Engineer: The target is a bacterial GntR family transcriptional regulator.

Target sequence: MHSGLNLAKADPRPIYLQIIEQVRQRIALGDWPAGFGLPSIRELSAELRVSVITVKRAYFELEREGVIVTRHGIGSVVAEVPDLQDRLFEAQLQPLLETLADLAVRHQLPIEALRARLAEAIRRAEDCS

Starting binder sequence: SRRERRRRVMERLFSNPDDVDEVDRLLDRAIAGDPAAQREAERVFEQNGLSLDELRELMREAA

Structure prediction before any mutation:
């Protein structure tokens, strides 16, 4: 797809949240660097077959978070703020780490066993990239 | 008034004032019986995680 955004039918979340999360992911992973031009609201609405109001809501929330900036005559771009990519990555990572830690403590999984399982998961992810 | 109450509810549901105004105008057309506006209002509510029960309540309060 032109934007690379993909709305999943099986995802039970409201579409505006899916748009927000996928934009954050593109930036966190480096696919959309600082200053990158987002699709216009109308272009994304047409591409995803989503109401203009819904895309506008997603973009408004992203701008409120400081993730994108709307510039007169240009449209919306990824904010040119130091460490934005790292900040979005950490925001994605931290709750996953907390969930993992909670599970490990509850199952009394030793740190060494957890590290081994994480290393295996990383290896599998690298094989699929 | 009922319209003011509707708007306050809308402001809690949508954070952007421009979106509140846009949906408010959409609801006016839907209440007036425009079938395209009714379909679009349902689409917007669903896509933003709002139930059709909430839409019906907002339309009743506007009447």
């Amino acid at each position: 797809m032109h934007s690379g955004l993909n709305l999943a039918k099986a995802d039970p979340r409201p579409i505006y949240l899916q748009i927000i999360e996928q934009v954050r992911q593109r930036i966190a992973l480096g696919d959309w660097p600082a200053g990158f031009g987002l699709p216009s609201i109308r272009e994304l609405s047409a591409e995803l077959r989503v109401s203009v109001i819904t895309v506008k809501r997603a973009y408004f929330e992203l701008e409120r978070e400081g993730v994108i900036v709307t510039r007169h005559g240009i449209g919306s771009v990824v904010a040119e703020v130091p460490d934005l990519q790292d900040r979005l990555f950490e925001a994605q990572l931290q709750p996953l780490l907390e969930t993992l830690a909670d599970l490990a403590v509850r199952h009394q999984l030793p740190i060494e066993a957890l590290r081994a399982r994480l290393a295996e998961a990383i290896r599998r992810a690298e094989d699929c990239s | 008034s009922r319209r003011e109450r509707r708007r306050r509810v809308m402001e809690r549901l949508f954070s952007n004032p421009d979106d509140v105004d846009e949906v408010d105008r959409l609801l006016d057309r839907a209440i007036a019986g425009d079938p395209a506006a009714q379909r679009e209002a349902e689409r917007v509510f669903e896509q933003n995680g709002l139930s059709l029960d909430e839409l019906r309540e907002l339309m009743r309060e506007a009447a």

Analyst: All structures and outcomes here are computed predictions, with no experimental measurement behind them.

Engineer: What does V44F do? The binder's Val44, in helix 3, rests against target Ile53.

Analyst: The variant ranks lower than the starting design, which remains the baseline. It has no reliably predicted pose, so its contacts are unknown. An aromatic ring may be too bulky for the space beside Ile53.

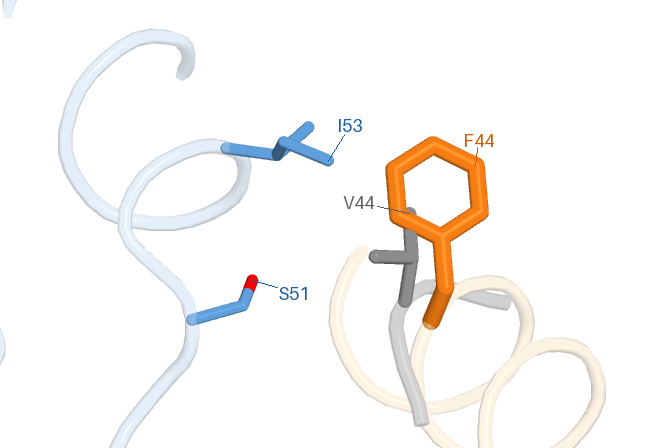
V44F near target Ser51 and Ile53, with the old side chain in gray, the new one in orange and target residues in blue. The close-ups each come from a single predicted structure, whose polar contacts are dashed; only those that persist from model to model count as bonds in the text.

Engineer: How about L13K+V44A? Besides shrinking that valine, it changes Leu13 in helix 1, whose backbone hydrogen-bonds to target Arg57.

Analyst: This also ranks lower, and its placement on the target is uncertain. Alanine might leave target Ile53 poorly covered, or lysine might be repelled by Arg57. The pair doesn't separate those possibilities.

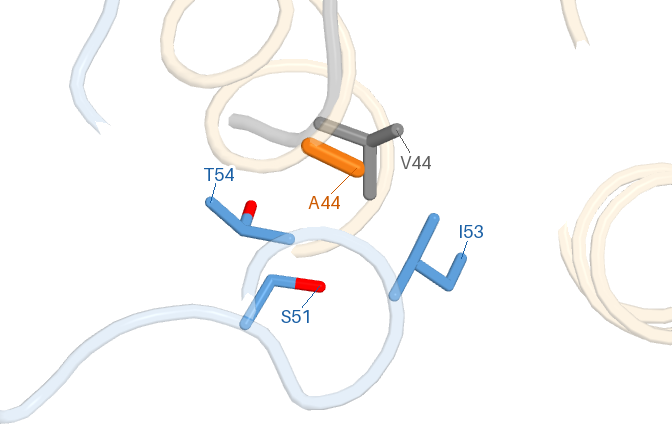
V44A beside target Ser51, Ile53 and Thr54.

Engineer: In helix 2, Asp19 forms a salt bridge with target Lys56, and in helix 3, Glu40 hydrogen-bonds to target Ser51. What happens with D19N+E40P?

Analyst: It ranks below the baseline, with no dependable pose. Asparagine lacks the charge for the salt bridge, while proline has no backbone amide hydrogen and tends to disrupt helices. Either substitution could be responsible.

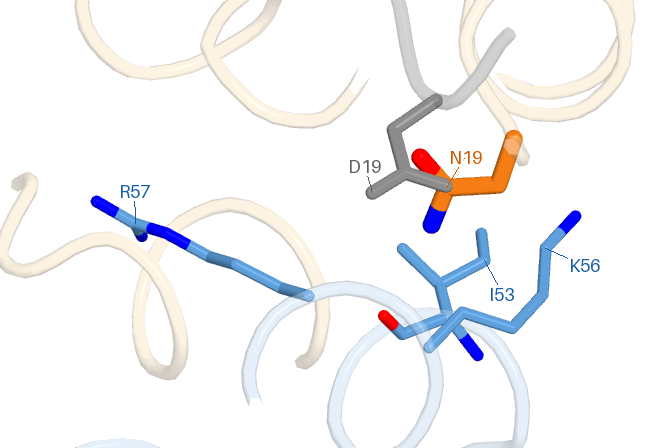
D19N laid onto the earlier design's pose, with target Ile53, Lys56 and Arg57.

Engineer: And N16R? Asn16 lies in the loop after helix 1, against target Phe60.

Analyst: The ranking is about the same, so the baseline stays. Arg16 keeps the Phe60 contact and adds a salt bridge to target Glu63. Meanwhile, target Arg57 trades its backbone hydrogen bond from binder Leu13 to Arg12 and loses its packing with binder Phe14 and Asn48. The gains and losses may cancel.

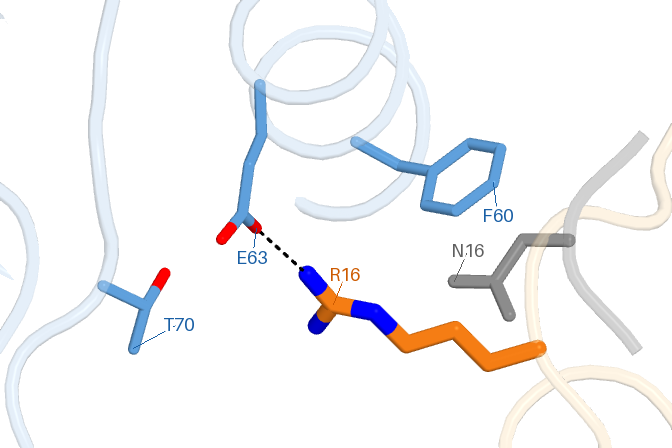
N16R with target Phe60, Glu63 and Thr70.

Engineer: What about V44I, which adds a carbon to the valine touching target Ile53?

Analyst: It ranks roughly level with the baseline and isn't kept. Ile44 still meets Ile53, and binder Asp19 now does too, but binder Glu22 loses its salt bridge to target Lys56. Position 44 seems to tolerate a slightly larger branched side chain more readily than a ring.

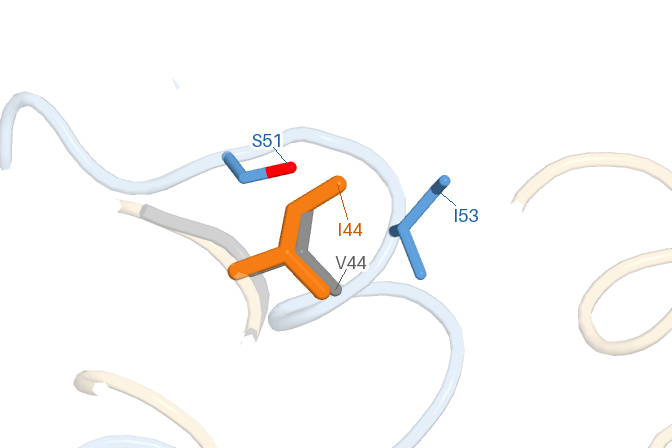
V44I next to target Ser51 and Ile53.

Engineer: L13E+N48S changes Leu13, with its backbone bond to target Arg57, and Asn48 in helix 3. That asparagine lies against target Tyr16 and Arg57 and hydrogen-bonds to Thr54 and Arg57. How does it fare?

Analyst: It ranks far lower, and the prediction cannot place it with confidence. Serine may be too short to reproduce the amide's hydrogen bonds, although the new charge at position 13 could also contribute.

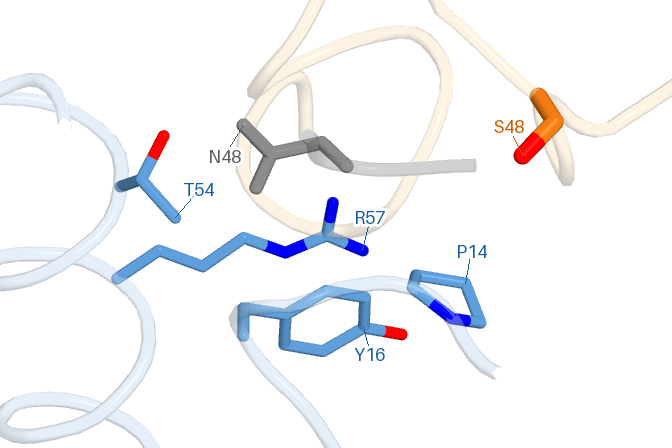
N48S laid onto the earlier design's pose, with target Pro14, Tyr16, Thr54 and Arg57.

Engineer: L13V+R43Q changes the same leucine along with Arg43 in helix 3, which hydrogen-bonds to the backbone of target Arg49 and leans on Ser51. What is the result?

Analyst: This variant ranks far higher and becomes the baseline. Val13 keeps the backbone bond to target Arg57, while Gln43 only grazes target Arg49, Val50 and Ser51. Binder Ser15 gains a hydrogen bond to target Arg64, and binder Glu40 loses its bond to Ser51.

Those contacts don't explain so large a gain. Removing a positive charge near Arg49 may help, but this pair alone cannot assign credit to either substitution.

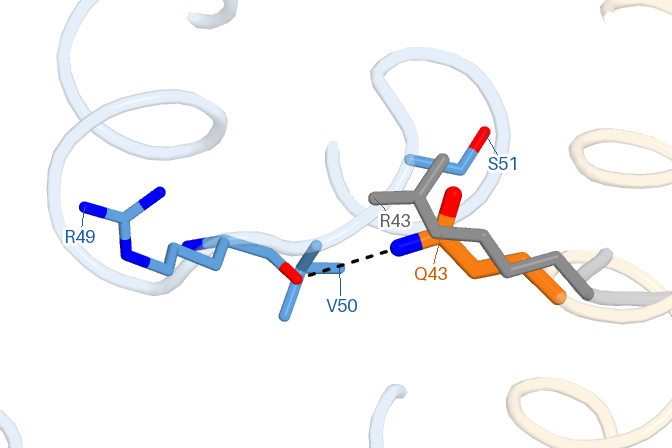
R43Q alongside target Arg49, Val50 and Ser51.

Engineer: On that baseline, what does Q47E do? Gln47, in helix 3, makes backbone-to-backbone hydrogen bonds with target Ile15 and Tyr16. It also nestles against Ile15, Val50 and Thr54, and hydrogen-bonds to Thr54 and the Ser51 backbone.

Analyst: It ranks higher and is carried forward. Glu47 makes the same contacts, so the difference probably lies in charge. Glutamate has nearly the shape of glutamine, but its carboxylate is a strong hydrogen-bond acceptor and may suit a target surface bearing Arg49, Lys56 and Arg57.

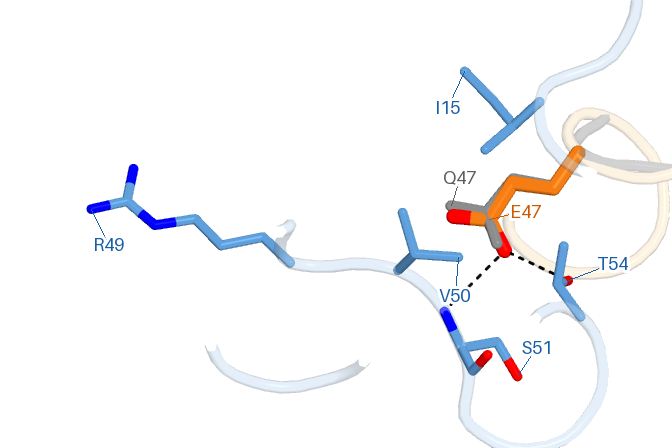
Q47E among target Ile15, Arg49, Val50, Ser51 and Thr54.

Engineer: In this baseline, Gln43 hydrogen-bonds to the backbone of target Arg49. What if Q43R puts the arginine back?

Analyst: The reversal ranks lower, so Gln43 stays. Arg43 makes the same backbone bond, which suggests a cost elsewhere, perhaps repulsion from the positively charged target surface. This variant isolates position 43 and favors glutamine in the present background, though it doesn't tell us how much Val13 contributes.

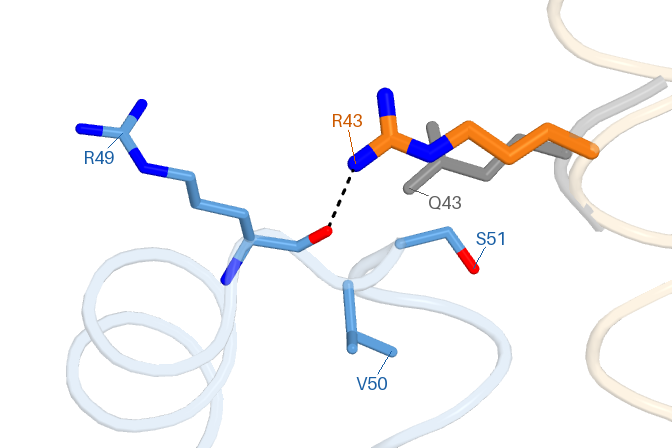
Q43R near target Arg49, Val50 and Ser51.

Engineer: What about S15I+E47V? Ser15, in the loop, hydrogen-bonds to target Arg64, and Glu47 has its network with target Ile15, Tyr16, Val50, Ser51 and Thr54.

Analyst: The pair ranks far lower and yields no trustworthy pose. Neither new side chain can form hydrogen bonds, and valine is shorter than glutamate. Losing the polar contacts at position 47 is a plausible cause, but the loop substitution may share the blame.

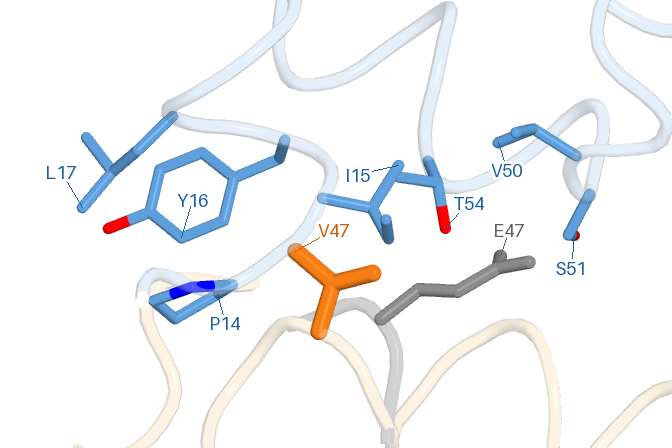
E47V laid onto the earlier design's pose, with target residues including Ile15, Tyr16, Val50, Ser51 and Thr54.

Engineer: S15R+N48F replaces that same serine and the asparagine that bonds to target Thr54 and Arg57. Where does it land?

Analyst: Far lower than the baseline, with its position on the target unresolved. Arginine could be repelled by target Arg64, and phenylalanine puts a large nonpolar ring where an amide makes hydrogen bonds. Their effects can't be separated here.

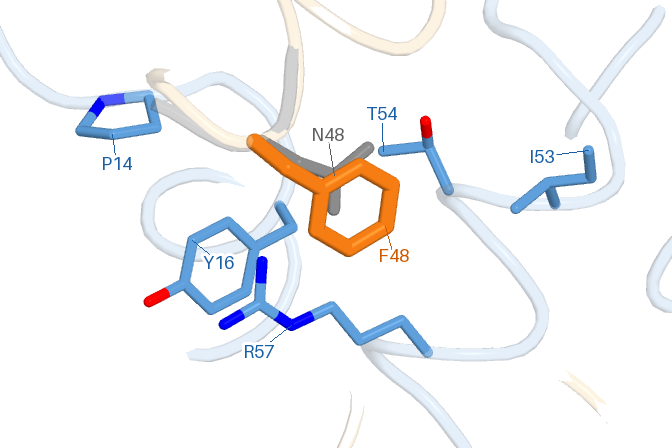
N48F laid onto the earlier design's pose, with target Pro14, Tyr16, Ile53, Thr54 and Arg57.

Engineer: The binder's own Asp53, in helix 4, has no consistent contact with the target. What does D53E do?

Analyst: The ranking hardly moves, and the baseline keeps aspartate. Glu53 makes no lasting contact either, as one might expect of a conservative substitution away from the interface.

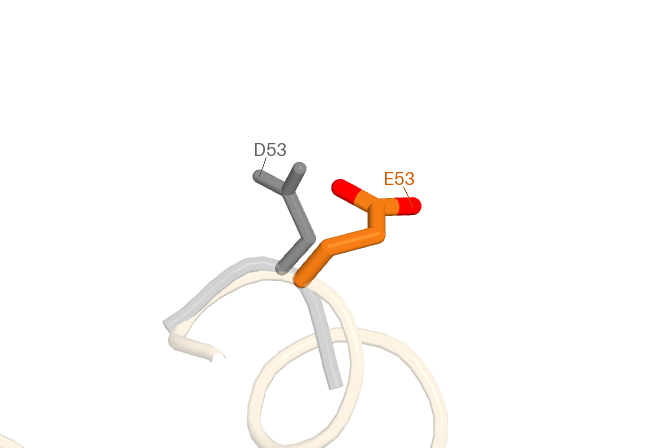
D53E on the binder, with no target residue close enough to be drawn.

Engineer: How does E47R fare? It replaces the glutamate that bonds to target Thr54 and the Ser51 backbone.

Analyst: It ranks far lower, and no convincing complex emerges. Arginine is longer, positively charged and a hydrogen-bond donor through its side chain. Since glutamine and glutamate both fit here, I infer that the site favors an acceptor of their length, preferably a negative one.

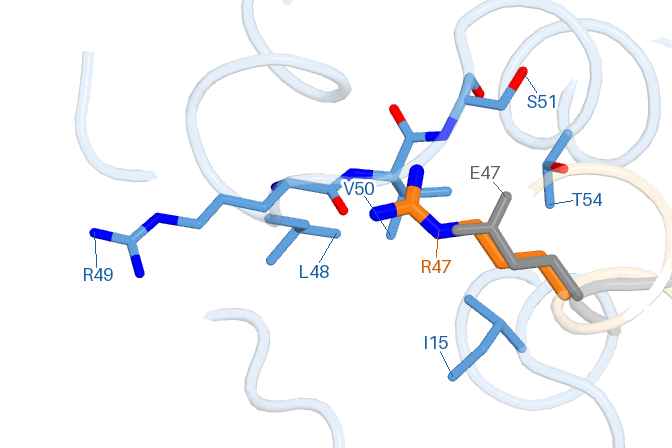
E47R laid onto the earlier design's pose, with target residues including Ile15, Arg49, Val50, Ser51 and Thr54.

Engineer: And N48T alone, at the asparagine contacting target Tyr16, Thr54 and Arg57?

Analyst: That single substitution ranks far lower, leaving the pose in doubt. Threonine is polar and similar in size, but it branches close to the backbone and offers a hydroxyl in place of an amide. The hydrogen bonds probably depend on asparagine's particular reach and geometry.

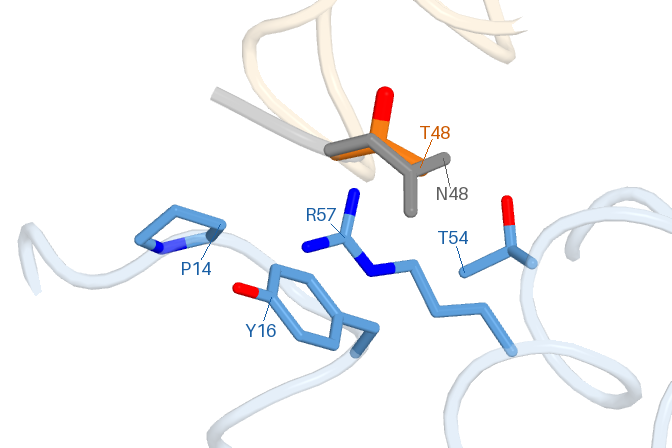
N48T with target Pro14, Tyr16, Thr54 and Arg57.

Engineer: D19L puts a hydrophobic residue in helix 2, where Asp19 forms its salt bridge with target Lys56. What follows?

Analyst: The variant ranks higher, and Leu19 joins the baseline. It lies against target Ile53, Lys56 and Arg57. Binder Glu22, which has its own salt bridge to Lys56, now also presses against that residue, while binder Ser15 loses its bond to target Arg64.

Lysine and arginine have long hydrocarbon stems beneath their charged tips. Covering those stems together with Ile53 is probably worth more than the aspartate's salt bridge.

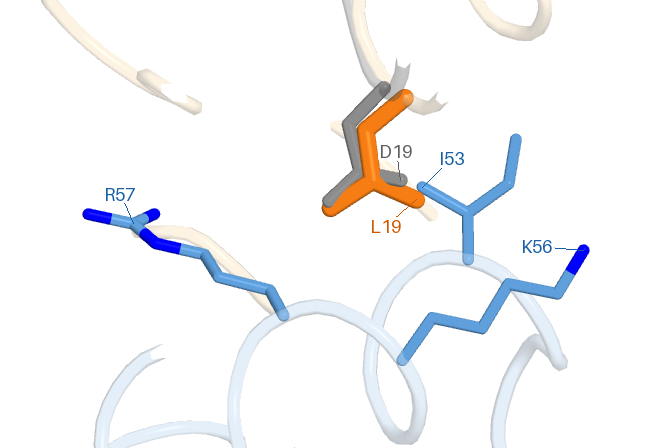
D19L beside target Ile53, Lys56 and Arg57.

Engineer: What about N16D, at the loop asparagine resting on target Phe60?

Analyst: It ranks about even with the baseline and isn't adopted. Asp16 still touches Phe60, and binder Ser15 regains its hydrogen bond to target Arg64. With both arginine and aspartate tolerated, charge seems to matter little at position 16.

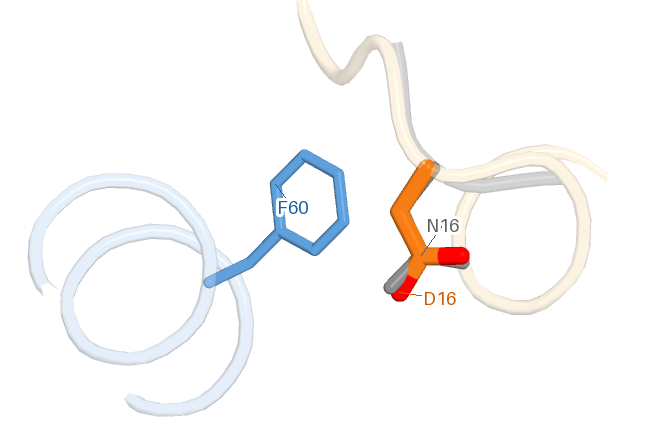
N16D next to target Phe60.

Engineer: Glu22, in helix 2, lies along target Lys56 and forms a salt bridge with it. What does E22M change?

Analyst: The rank is essentially unchanged, so Glu22 stays. Methionine gives up the salt bridge but contacts both Ile53 and Lys56 on the target. The added nonpolar contact may roughly repay the lost charge pairing.

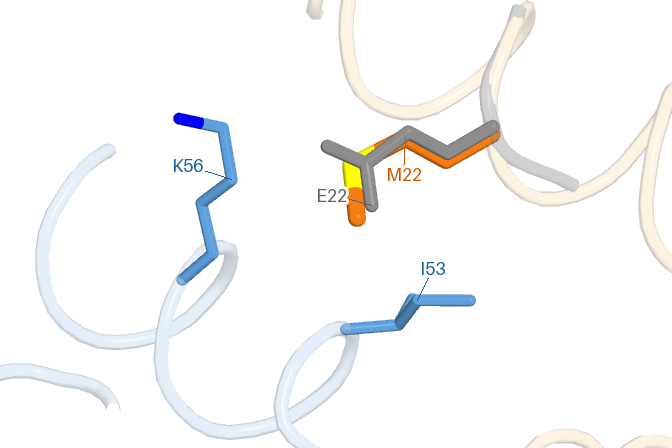
E22M near target Ile53 and Lys56.

Engineer: And N48W? In the current baseline, Asn48 touches target Tyr16 and hydrogen-bonds to Thr54 and Arg57.

Analyst: Tryptophan ranks far lower, without a reliable pose to inspect. Its large ring system probably neither fits the space nor reproduces the amide's hydrogen bonds. That agrees with the steep drop in every other variant that replaces Asn48.

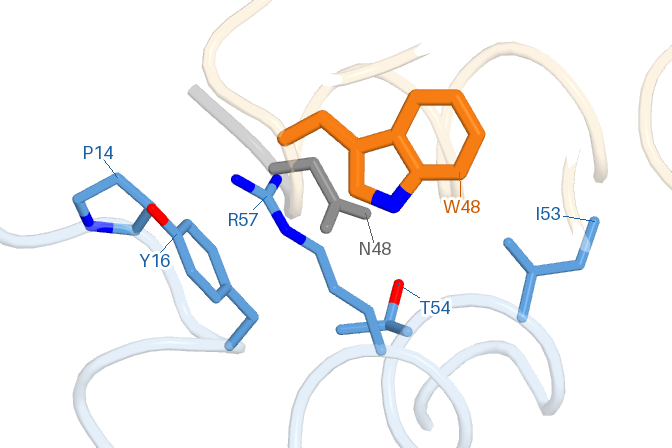
N48W laid onto the earlier design's pose, with target Pro14, Tyr16, Ile53, Thr54 and Arg57.

Engineer: Which design is best overall?

Analyst: The one carrying L13V+D19L+R43Q+Q47E. It ranks far higher than the start, and its interface is predicted with confidence.

Final binder sequence: SRRERRRRVMERVFSNPDLVDEVDRLLDRAIAGDPAAQREAEQVFEENGLSLDELRELMREAA

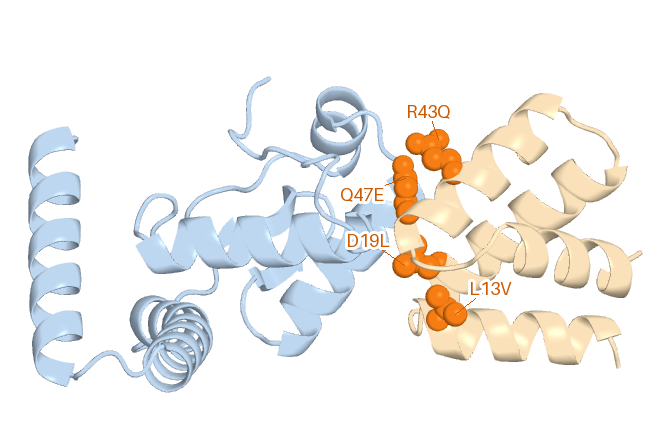
The whole final complex, with the target in pale blue, the binder in pale orange and side chains that differ from the start as orange spheres.

Engineer: So what does this target want from a binder?

Analyst: The predictions favor a precise polar anchor in helix 3. Binder position 47 does best as glutamate, bonding to target Thr54 and the Ser51 backbone while its own backbone pairs with target Ile15 and Tyr16. Position 48 favors asparagine, which bonds to target Thr54 and Arg57. At position 43, near target Arg49, neutral glutamine is preferred to arginine.

Beside that anchor, they favor a hydrophobic patch around target Ile53, formed by binder Phe14, Leu19, Val23 and Val44, with Leu19 also covering target Lys56 and Arg57. Position 44 accepts valine or isoleucine, position 22 glutamate or methionine, and position 16 either charge. Val13 meets target Arg57 through its backbone, and its side chain's role remains unresolved.

The predictions argue against arginine at 43 or 47, an aromatic ring at 44, and replacing Asn48. Proline within helix 3, alanine at 44 and valine at 47 are also suspect, though each appears only alongside another substitution.